Interviewer: What chemical problem does this site pose?

Designer: It asks one surface to satisfy two neighbors. The target is the gamma-glutamylcyclotransferase AIG2-like domain-containing protein from Cytophaga, perhaps only one domain of it. Its helices offer small or greasy residues: Ala18, Ala21, Val22, Ala25, Val67, Leu68. Beside them lie the aromatics Trp44 and Tyr75 and the acids Glu76, Asp77 and Asp97. A binder must bury grease and answer negative charge at once.

Interviewer: Here are the sequences, each numbered straight along its chain.

Target: MHIFVYGTLKKTYKNLNAFTAVFHANTEWLCHAVVKGDMYMKDWYPALKLGGENLVFGEIYRINSPVLLETIDQYEDAITQEEYAIKLKHLDPITSDYVRRHIRIDDMECWIYEYLGEVSERMRIENGVFEMR

Starting nanobody, the first baseline: QVQLVESGGGLVQAGASLRLSCAASGSGVNSGRSAMGWYRQAPGKQRELVAAINAAGDLTNYADSVKGRFTISRDRAKNMVYLQMNSLKPEDTAVYYCNFAWRIRGELYESWGQGTQVTVSS

Co-folded model of the target and the binder:
């Protein structure tokens, strides 16, 4: 299975902290990639909104361990796309910051995290490249 | 805030063993979403990763220089992380720092301990 990352899980940050270190030891870097979307700097972290005409630049990794995906969900405070759909149908409150979606990038099926909160144009990262400050 | 207290450092001869401990306490420590690990910094060097472990304890990372000699482990019920350091070398001399990392509402929270000195004499 594959994951597209666009923030602090990128290769440059592999030793930033214990979590990024765990991620990189348990994945295989495959390639650079792009998705259609808008990227924002929400305080000190990236917030991706999928769709539109702009590009977001990131990296694709192969996940070597199924438990890693659960670990990333916990770290990102994310819900699955299925849980998100159920909460919307039932009008339940959604407190998670991200939803984990499944998308196709070229010929690869990838997991990706989309931000659920509010963003503003002032927060936009226009070149679609996250860099840690 | 998560507070981290390291212990177990000291002066030993090459070839000896030490066990470092890191106790985590405070709000958020039991979130189930944290990773913990050990970094070290020798004089004049940048801080480097030694070992890291996920919340469940089943995913790890080790620096190449310590593979086969050091073992990271975690007691989640006690909020402890350990570093068993065997076959110590003078090159392992450094201040060892515990790291705790998680995110809440999209913001990265991490904590670092004050460090514990490990000195390995030849």
């Amino acid at each position: 299975m594959h994951i597209f990352v666009y923030g602090t899980l990128k290769k440059t940050y592999k030793n930033l902290n214990a979590f990024t270190a765990v991620f990189h030891a348990n994945t295989e870097w495959l390639c650079h990639a792009v998705v259609k979307g808008d990227m924002y700097m929400k305080d000190w972290y990236p917030a991706l909104k999928l769709g539109g005409e702009n590009l977001v630049f990131g990296e694709i990794y192969r996940i070597n361990s199924p438990v890693l995906l659960e670990t990333i969900d916990q770290y990102e405070d994310a819900i699955t796309q299925e849980e998100y759909a159920i909460k919307l149908k039932h009008l339940d409150p959604i407190t998670s910051d991200y939803v984990r979606r499944h998308i196709r990038i070229d010929d690869m099926e990838c997991w990706i995290y989309e931000y659920l909160g509010e963003v503003s144009e002032r927060m936009r990262i226009e070149n679609g490249v996250f860099e840690m400050r | 805030q998560v507070q981290l207290v390291e212990s177990g450092g000291g002066l030993v001869q090459a070839g000896a063993s030490l066990r470092l401990s890191c106790a985590a306490s405070g709000s958020g420590v039991n979130s189930g979403r944290s990773a913990m690990g050990w970094y070290r910094q020798a004089p004049g060097k940048q801080r480097e990763l030694v070992a890291a472990i996920n919340a469940a304890g089943d995913l790890t990372n080790y620096a190449d220089s310590v593979k086969g000699r050091f073992t990271i482990s975690r007691d989640r019920a006690k909020n402890m992380v350990y570093l068993q350091m065997n076959s110590l070398k003078p090159e392992d001399t450094a201040v060892y720092y515990c790291n705790f990392a998680w995110r809440i509402r999209g913001e990265l929270y991490e904590s670092w301990g004050q460090g514990t000195q490990v000195t390995v004499s030849s």

Designer: All structures and binding effects discussed here are computed predictions; nothing has been measured at the bench.

Interviewer: The first mutant combines Arg33→Lys in CDR1, Ala55→Ser in CDR2 and Glu110→Gln in CDR3. How does it do?

Designer: It ranks lower, so the baseline stays. Arg33 packs on the target's Gln74 and Asp77 and forms a salt bridge with Asp77. Lys33 keeps the salt bridge but loses the packing on Asp77, perhaps because its charged end is smaller. Residue 55 has no steady contact either way, and Gln110 gains hydrogen bonds to Asn15 and the backbone of Leu16 that don't rescue the rank.

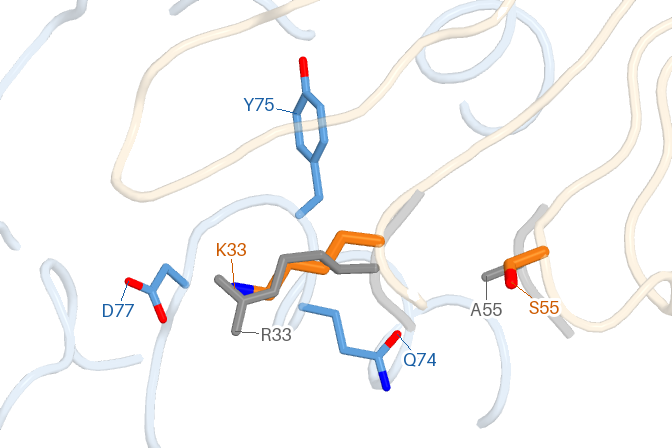
Close-up of Arg33→Lys and Ala55→Ser near target residues Gln74, Tyr75 and Asp77, with the old side chains gray, the new ones orange and the target blue. Each close-up shows one of several predicted models, with close polar atoms joined by dashes; the text follows the consensus of the predictions, so the two can differ.

Interviewer: Next, Arg33→Val, Ala35→Phe and Gly37→Leu in CDR1, with Gly106→Trp in CDR3.

Designer: Predicted binding is greatly reduced, and the baseline stays. The model can't place this mutant reliably, so there are no new contacts to read. In the baseline, Ala35 packs on the target's Ala18 and Phe19, Gly37 lightly touches Ala18, and the backbone of Gly106 hydrogen-bonds to Asp97. One likely factor is that valine cannot replace Arg33's charge opposite Asp77, though four mutations share the result.

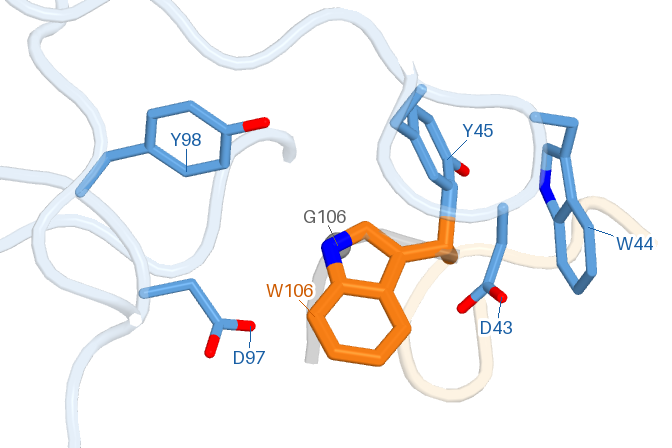
Close-up of Gly106→Trp near target residues Asp43, Trp44, Tyr45, Asp97 and Tyr98.

Interviewer: Then Asp58→Tyr and Leu59→Pro in CDR2, plus Arg103→Ala and Glu107→Arg in CDR3.

Designer: This mutant ranks far lower, again without a dependable pose, and is dropped. Leu59 is the baseline's greasy anchor, packing on the target's Val22, Asn26, Val67 and Leu68. Arg103 packs on Tyr75 and pairs with Glu76. Alanine has no charge to offer Glu76, which may contribute. Asp58 and Glu107 only graze Val67 and Tyr45, and the four effects can't be separated.

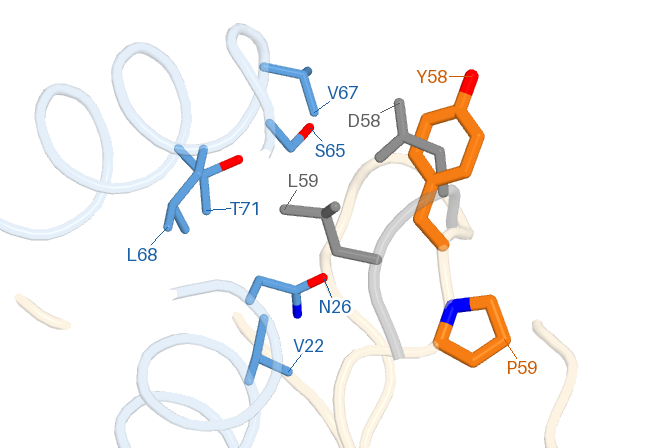
Close-up of Asp58→Tyr and Leu59→Pro, laid onto the earlier design's pose, near target residues Val22, Asn26, Ser65, Val67, Leu68 and Thr71.

Interviewer: What about Asn61→Tyr in CDR2 with Leu108→Phe and Glu110→Asp in CDR3?

Designer: Predicted affinity is about the same, so the baseline is kept. Asn61 packs on the target's Ala21 and Ala25 and hydrogen-bonds to the backbone of Ala21. Tyr61 gives up that bond but adds packing on Val22, a trade that may roughly balance. Position 108 shifts its packing from Tyr75 to Phe19, and Asp110 loses a light touch on Leu16 and Asn17.

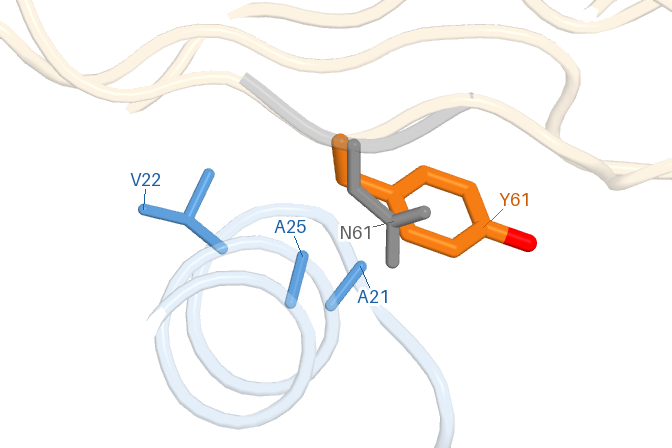
Close-up of Asn61→Tyr near target residues Ala21, Val22 and Ala25.

Interviewer: Now a pair: Asp58→Thr in CDR2 and Glu107→Arg in CDR3.

Designer: It is predicted to bind much more weakly, and neither mutation is carried forward. Thr58 still only brushes the target's Val67, while Arg107 newly packs on Trp44. Elsewhere, the backbones of Arg105 and Gly106 lose their hydrogen bonds to Asp97. Those losses may matter, but the contacts don't account for so large a drop.

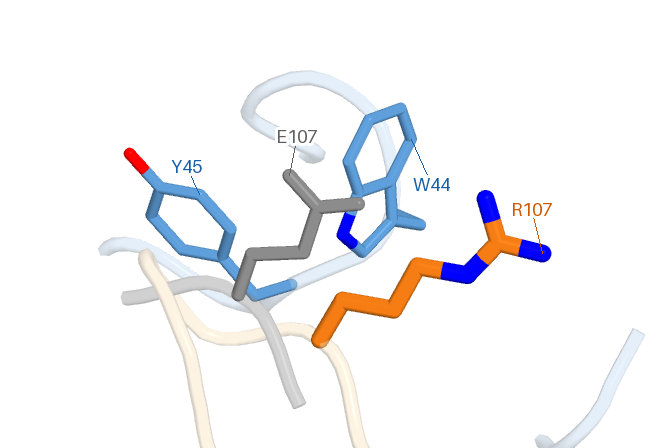
Close-up of Glu107→Arg near target residues Trp44 and Tyr45.

Interviewer: Three CDR3 mutations follow: Asn99→Lys, Trp102→Glu and Arg103→Tyr.

Designer: The mutant ranks far lower, and the baseline stands. The nanobody also settles in a different pose. Asn99 had packed on the target's Asn17 and hydrogen-bonded to the backbone of Ala18; Lys99 packs on Leu91 instead. Position 102 swaps a light touch on Tyr75 for one on Pro93. Tyr103 packs on Pro93 and Thr95, leaving Glu76 without its salt bridge. Losing that charge pairing may help explain the shift.

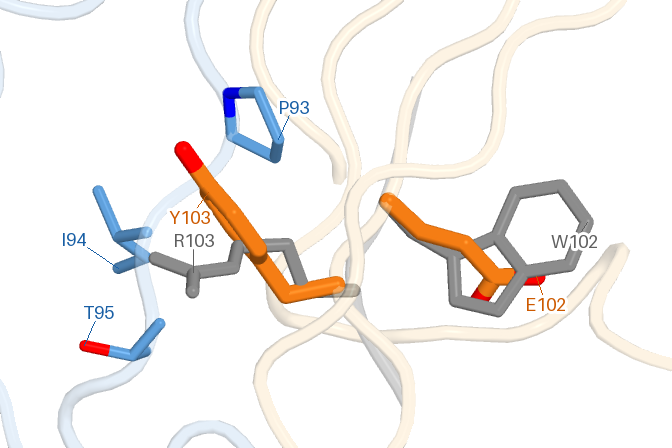
Close-up of Trp102→Glu and Arg103→Tyr, with the old binder laid onto the new pose, near target residues Pro93, Ile94 and Thr95.

Interviewer: Arg33→Ser, Asn61→Ile and Glu110→Gln come next, in CDR1, CDR2 and CDR3.

Designer: Predicted binding is much reduced, with no trustworthy pose, so the baseline remains. Serine has no charge for the target's Asp77, and isoleucine cannot make Asn61's side-chain hydrogen bond to the backbone of Ala21. Lost polar pairing is a reasonable suspicion, but the mutations came together.

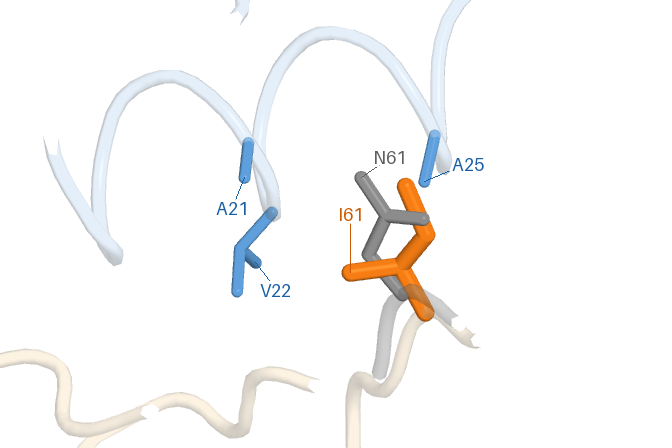
Close-up of Asn61→Ile near target residues Ala21, Val22 and Ala25.

Interviewer: And Gly32→Gln in CDR1, Asn61→Trp in CDR2, with Asn99→Tyr and Gly106→Leu in CDR3?

Designer: This one ranks lower, and the baseline is unchanged. Yet it gains contacts: Gln32 packs on the target's Gln74, Trp61 on Leu16, Ala21, Val22 and Ala25, and Leu106 on Lys42, Tyr45, Asp97 and Tyr98. The losses include the hydrogen bonds that Asn61 and Asn99 made to the backbones of Ala21 and Ala18. The contacts don't settle why the balance is unfavorable.

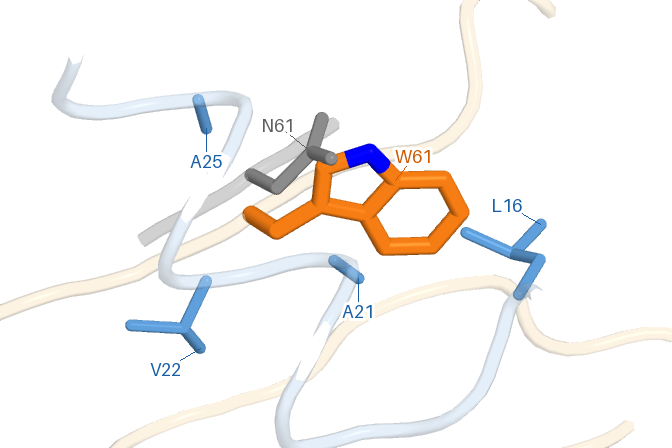
Close-up of Asn61→Trp near target residues Leu16, Ala21, Val22 and Ala25.

Interviewer: The next mutant has Gly32→Arg in CDR1, and Ala101→Leu and Glu107→Arg in CDR3.

Designer: It ranks higher and becomes the new baseline, carrying all three mutations. Arg32 packs on the target's Gln74, where glycine barely reached. Leu101 keeps Ala101's packing on Asn17 and adds Ala18. Arg107 packs on Trp44. Unmutated Arg33 also gains packing on Tyr75 and a salt bridge with Asp97. Extra positive charge near an acidic surface may help, though the three contributions aren't isolated.

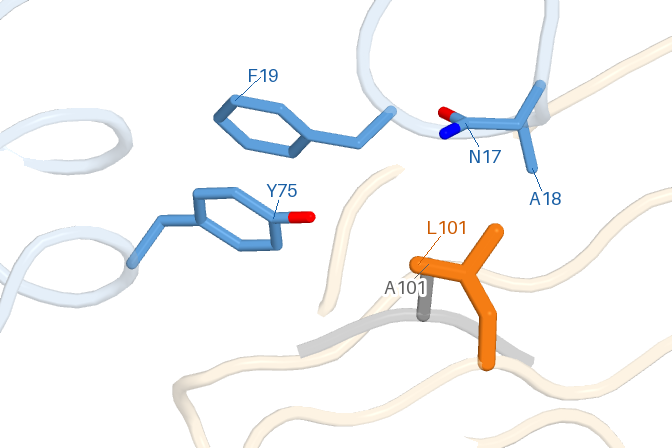
Close-up of Ala101→Leu near target residues Asn17, Ala18, Phe19 and Tyr75.

Interviewer: On that baseline, Arg33→Asn in CDR1 and Leu59→Ile in CDR2.

Designer: Predicted affinity is far lower, the pose is unreliable, and both mutations are discarded. Arg33 now contacts the target's Tyr75 and pairs with both Asp77 and Asp97; asparagine carries no charge to do that. Leu59 packs on Val22, Val67 and Leu68. Isoleucine is equally greasy but differently branched, and its share of the drop is unknown.

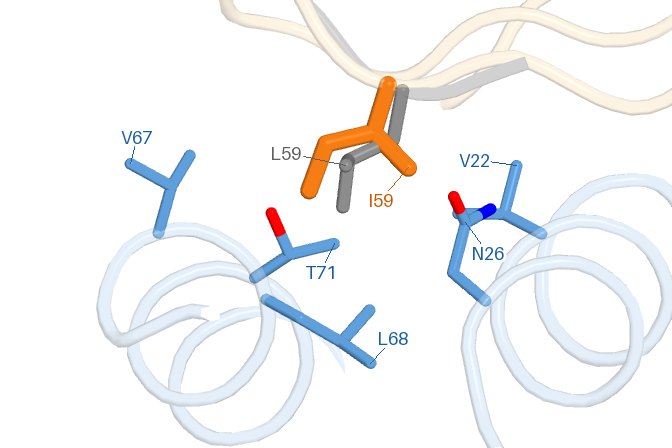
Close-up of Leu59→Ile near target residues Val22, Asn26, Val67, Leu68 and Thr71.

Interviewer: Then Ala56→Gly in CDR2 with Arg103→Lys in CDR3.

Designer: The mutant is predicted to bind more tightly, and both mutations join the baseline. Lys103 still packs on the target's Tyr75 and keeps the salt bridge with Glu76, as its positive charge would allow. It loses Arg103's hydrogen bond to the backbone of Tyr75, and position 56 has no steady contact before or after. So the contacts show what is preserved, not why the rank rises.

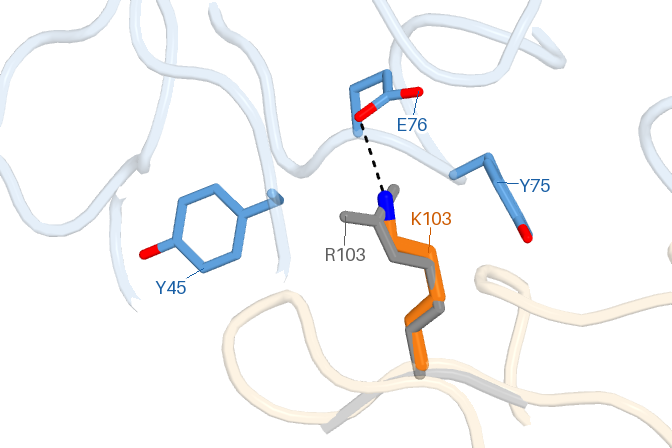
Close-up of Arg103→Lys near target residues Tyr45, Tyr75 and Glu76.

Interviewer: Gly37→Ala in CDR1, Leu59→Arg in CDR2, and Leu101→Pro with Arg107→Gly in CDR3?

Designer: It ranks far lower without a reliable pose, and the baseline holds. Leu59 packs on the target's Val22, Asn26, Val67, Leu68 and Thr71, a largely greasy setting where a charged arginine is probably costly. Leu101 packs on Asn17 and Phe19, and Arg107 on Trp44, so those replacements could contribute too. Gly37 only grazes Ala18.

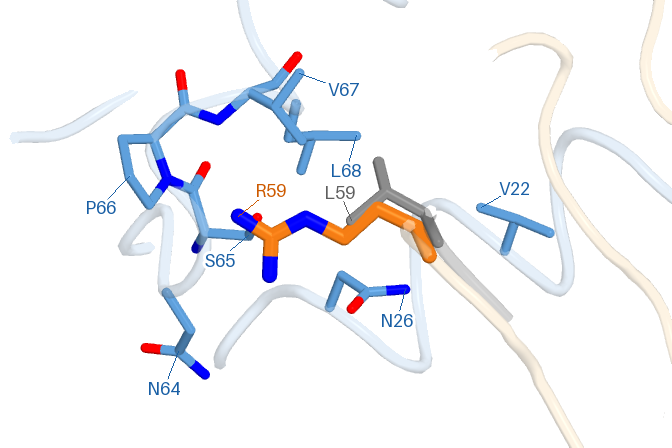
Close-up of Leu59→Arg, laid onto the earlier design's pose, near target residues Val22, Asn26, Asn64, Ser65, Pro66, Val67 and Leu68.

Interviewer: Next come Gly28→Tyr and Val29→Ala in CDR1, Asp58→Thr in CDR2 and Gly106→Gln in CDR3.

Designer: Predicted binding is improved, and all four mutations enter the baseline. Gly106 barely touches the target's Tyr45. Gln106 packs on Trp44, Tyr45, Asp97 and Tyr98, and hydrogen-bonds to Asp97 and the backbone of Glu76. A longer polar side chain plausibly suits this mixed surface. Positions 28 and 29 make no steady contact, and Thr58 touches Val67 more lightly than Asp58 did. Arg33 loses its salt bridges with Asp77 and Asp97, yet the mutant still ranks higher.

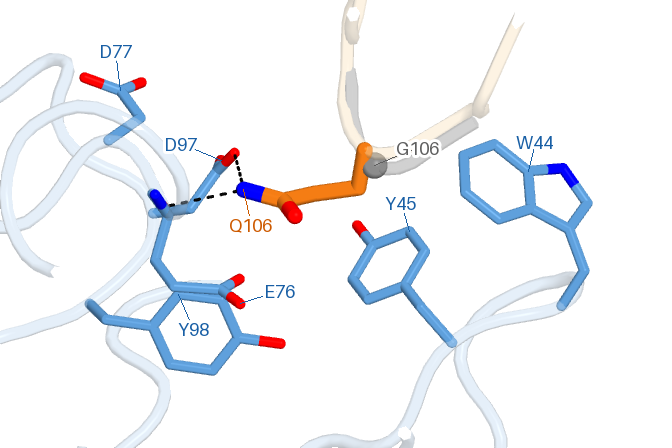
Close-up of Gly106→Gln near target residues Trp44, Tyr45, Glu76, Asp77, Asp97 and Tyr98.

Interviewer: And Gly37→Ser in CDR1, Leu59→Ala in CDR2 and Arg107→Pro in CDR3?

Designer: Predicted binding is far weaker, so the baseline stays. Here the pose is readable. Ala59 only grazes the target's Val22 and Asn26, losing Leu59's packing on Val67 and Leu68, probably because it is too small. Pro107 drops the contact with Trp44. Arg33 regains its salt bridge with Asp77 but loses Tyr75. Ser37 touches Ala18 as lightly as glycine did.

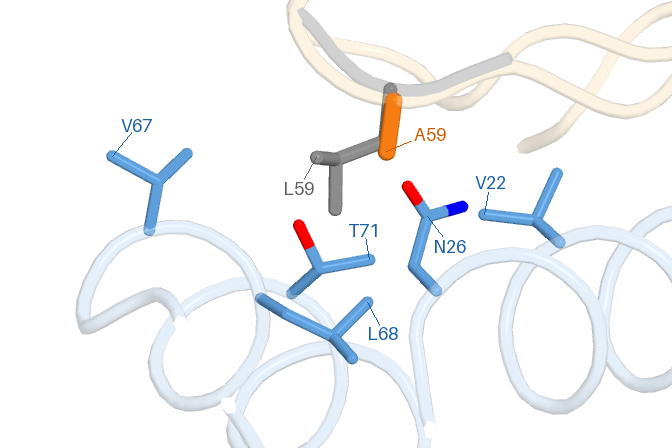
Close-up of Leu59→Ala near target residues Val22, Asn26, Val67, Leu68 and Thr71.

Interviewer: Now Gly37→Thr in CDR1, with Ile104→Leu, Arg107→Tyr and Glu110→Pro in CDR3.

Designer: This mutant also ranks far lower, and nothing is carried forward. Tyr107 keeps the packing on the target's Trp44 and even gains a hydrogen bond to Asp43. Position 104 has no steady contact, Thr37 still only grazes Ala18, and Pro110 loses a faint touch on Asn17. Arg33 shifts its packing from Tyr75 to Gln74. None of this clearly explains the size of the drop.

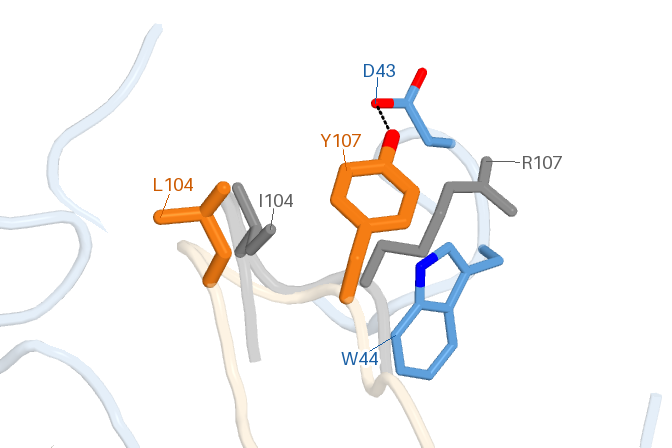
Close-up of Ile104→Leu and Arg107→Tyr near target residues Asp43 and Trp44.

Interviewer: Which design finishes on top?

Designer: The baseline that gained Gln106, along with Tyr28, Ala29 and Thr58. It also carries Arg32, Gly56, Leu101, Lys103 and Arg107, and ranks far higher than the starting design.

Final design: QVQLVESGGGLVQAGASLRLSCAASGSYANSRRSAMGWYRQAPGKQRELVAAINAGGTLTNYADSVKGRFTISRDRAKNMVYLQMNSLKPEDTAVYYCNFLWKIRQRLYESWGQGTQVTVSS

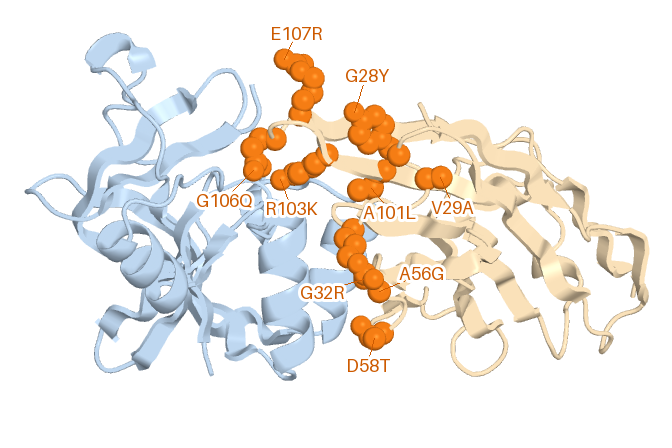
The whole final complex, with the target pale blue, the binder pale orange, and the side chains that differ from the start shown as orange spheres.

Interviewer: So what does this target want from a binder?

Designer: The predictions favor leucine at 59, against the target's Val22, Val67 and Leu68. Proline, isoleucine, arginine and alanine there all appear in mutants that rank far lower, though never alone. They also favor arginine at 33: lysine, valine, serine and asparagine all come with lower ranks. Its contact with Tyr75 persists in the final design even without the acid pairings.

In CDR3, the predictions favor a positive residue at 103, facing Glu76 and Tyr75; leucine at 101, over Asn17, Ala18 and Tyr75; and a long polar side chain at 106, where glutamine fares better than glycine, while tryptophan and leucine came in lower-ranking mixtures. Arginine at 107 packs on Trp44 and belongs to the best design, but it also appears in two mutants that rank far lower, so its company matters.

At 61, asparagine is the safe choice. Tyrosine came with an unchanged rank, isoleucine and tryptophan with lower ones. Leave Gly37 alone: every mutant that changes it ranks far lower, always alongside other mutations. And don't just collect contacts, since some mutants gain several and still rank lower.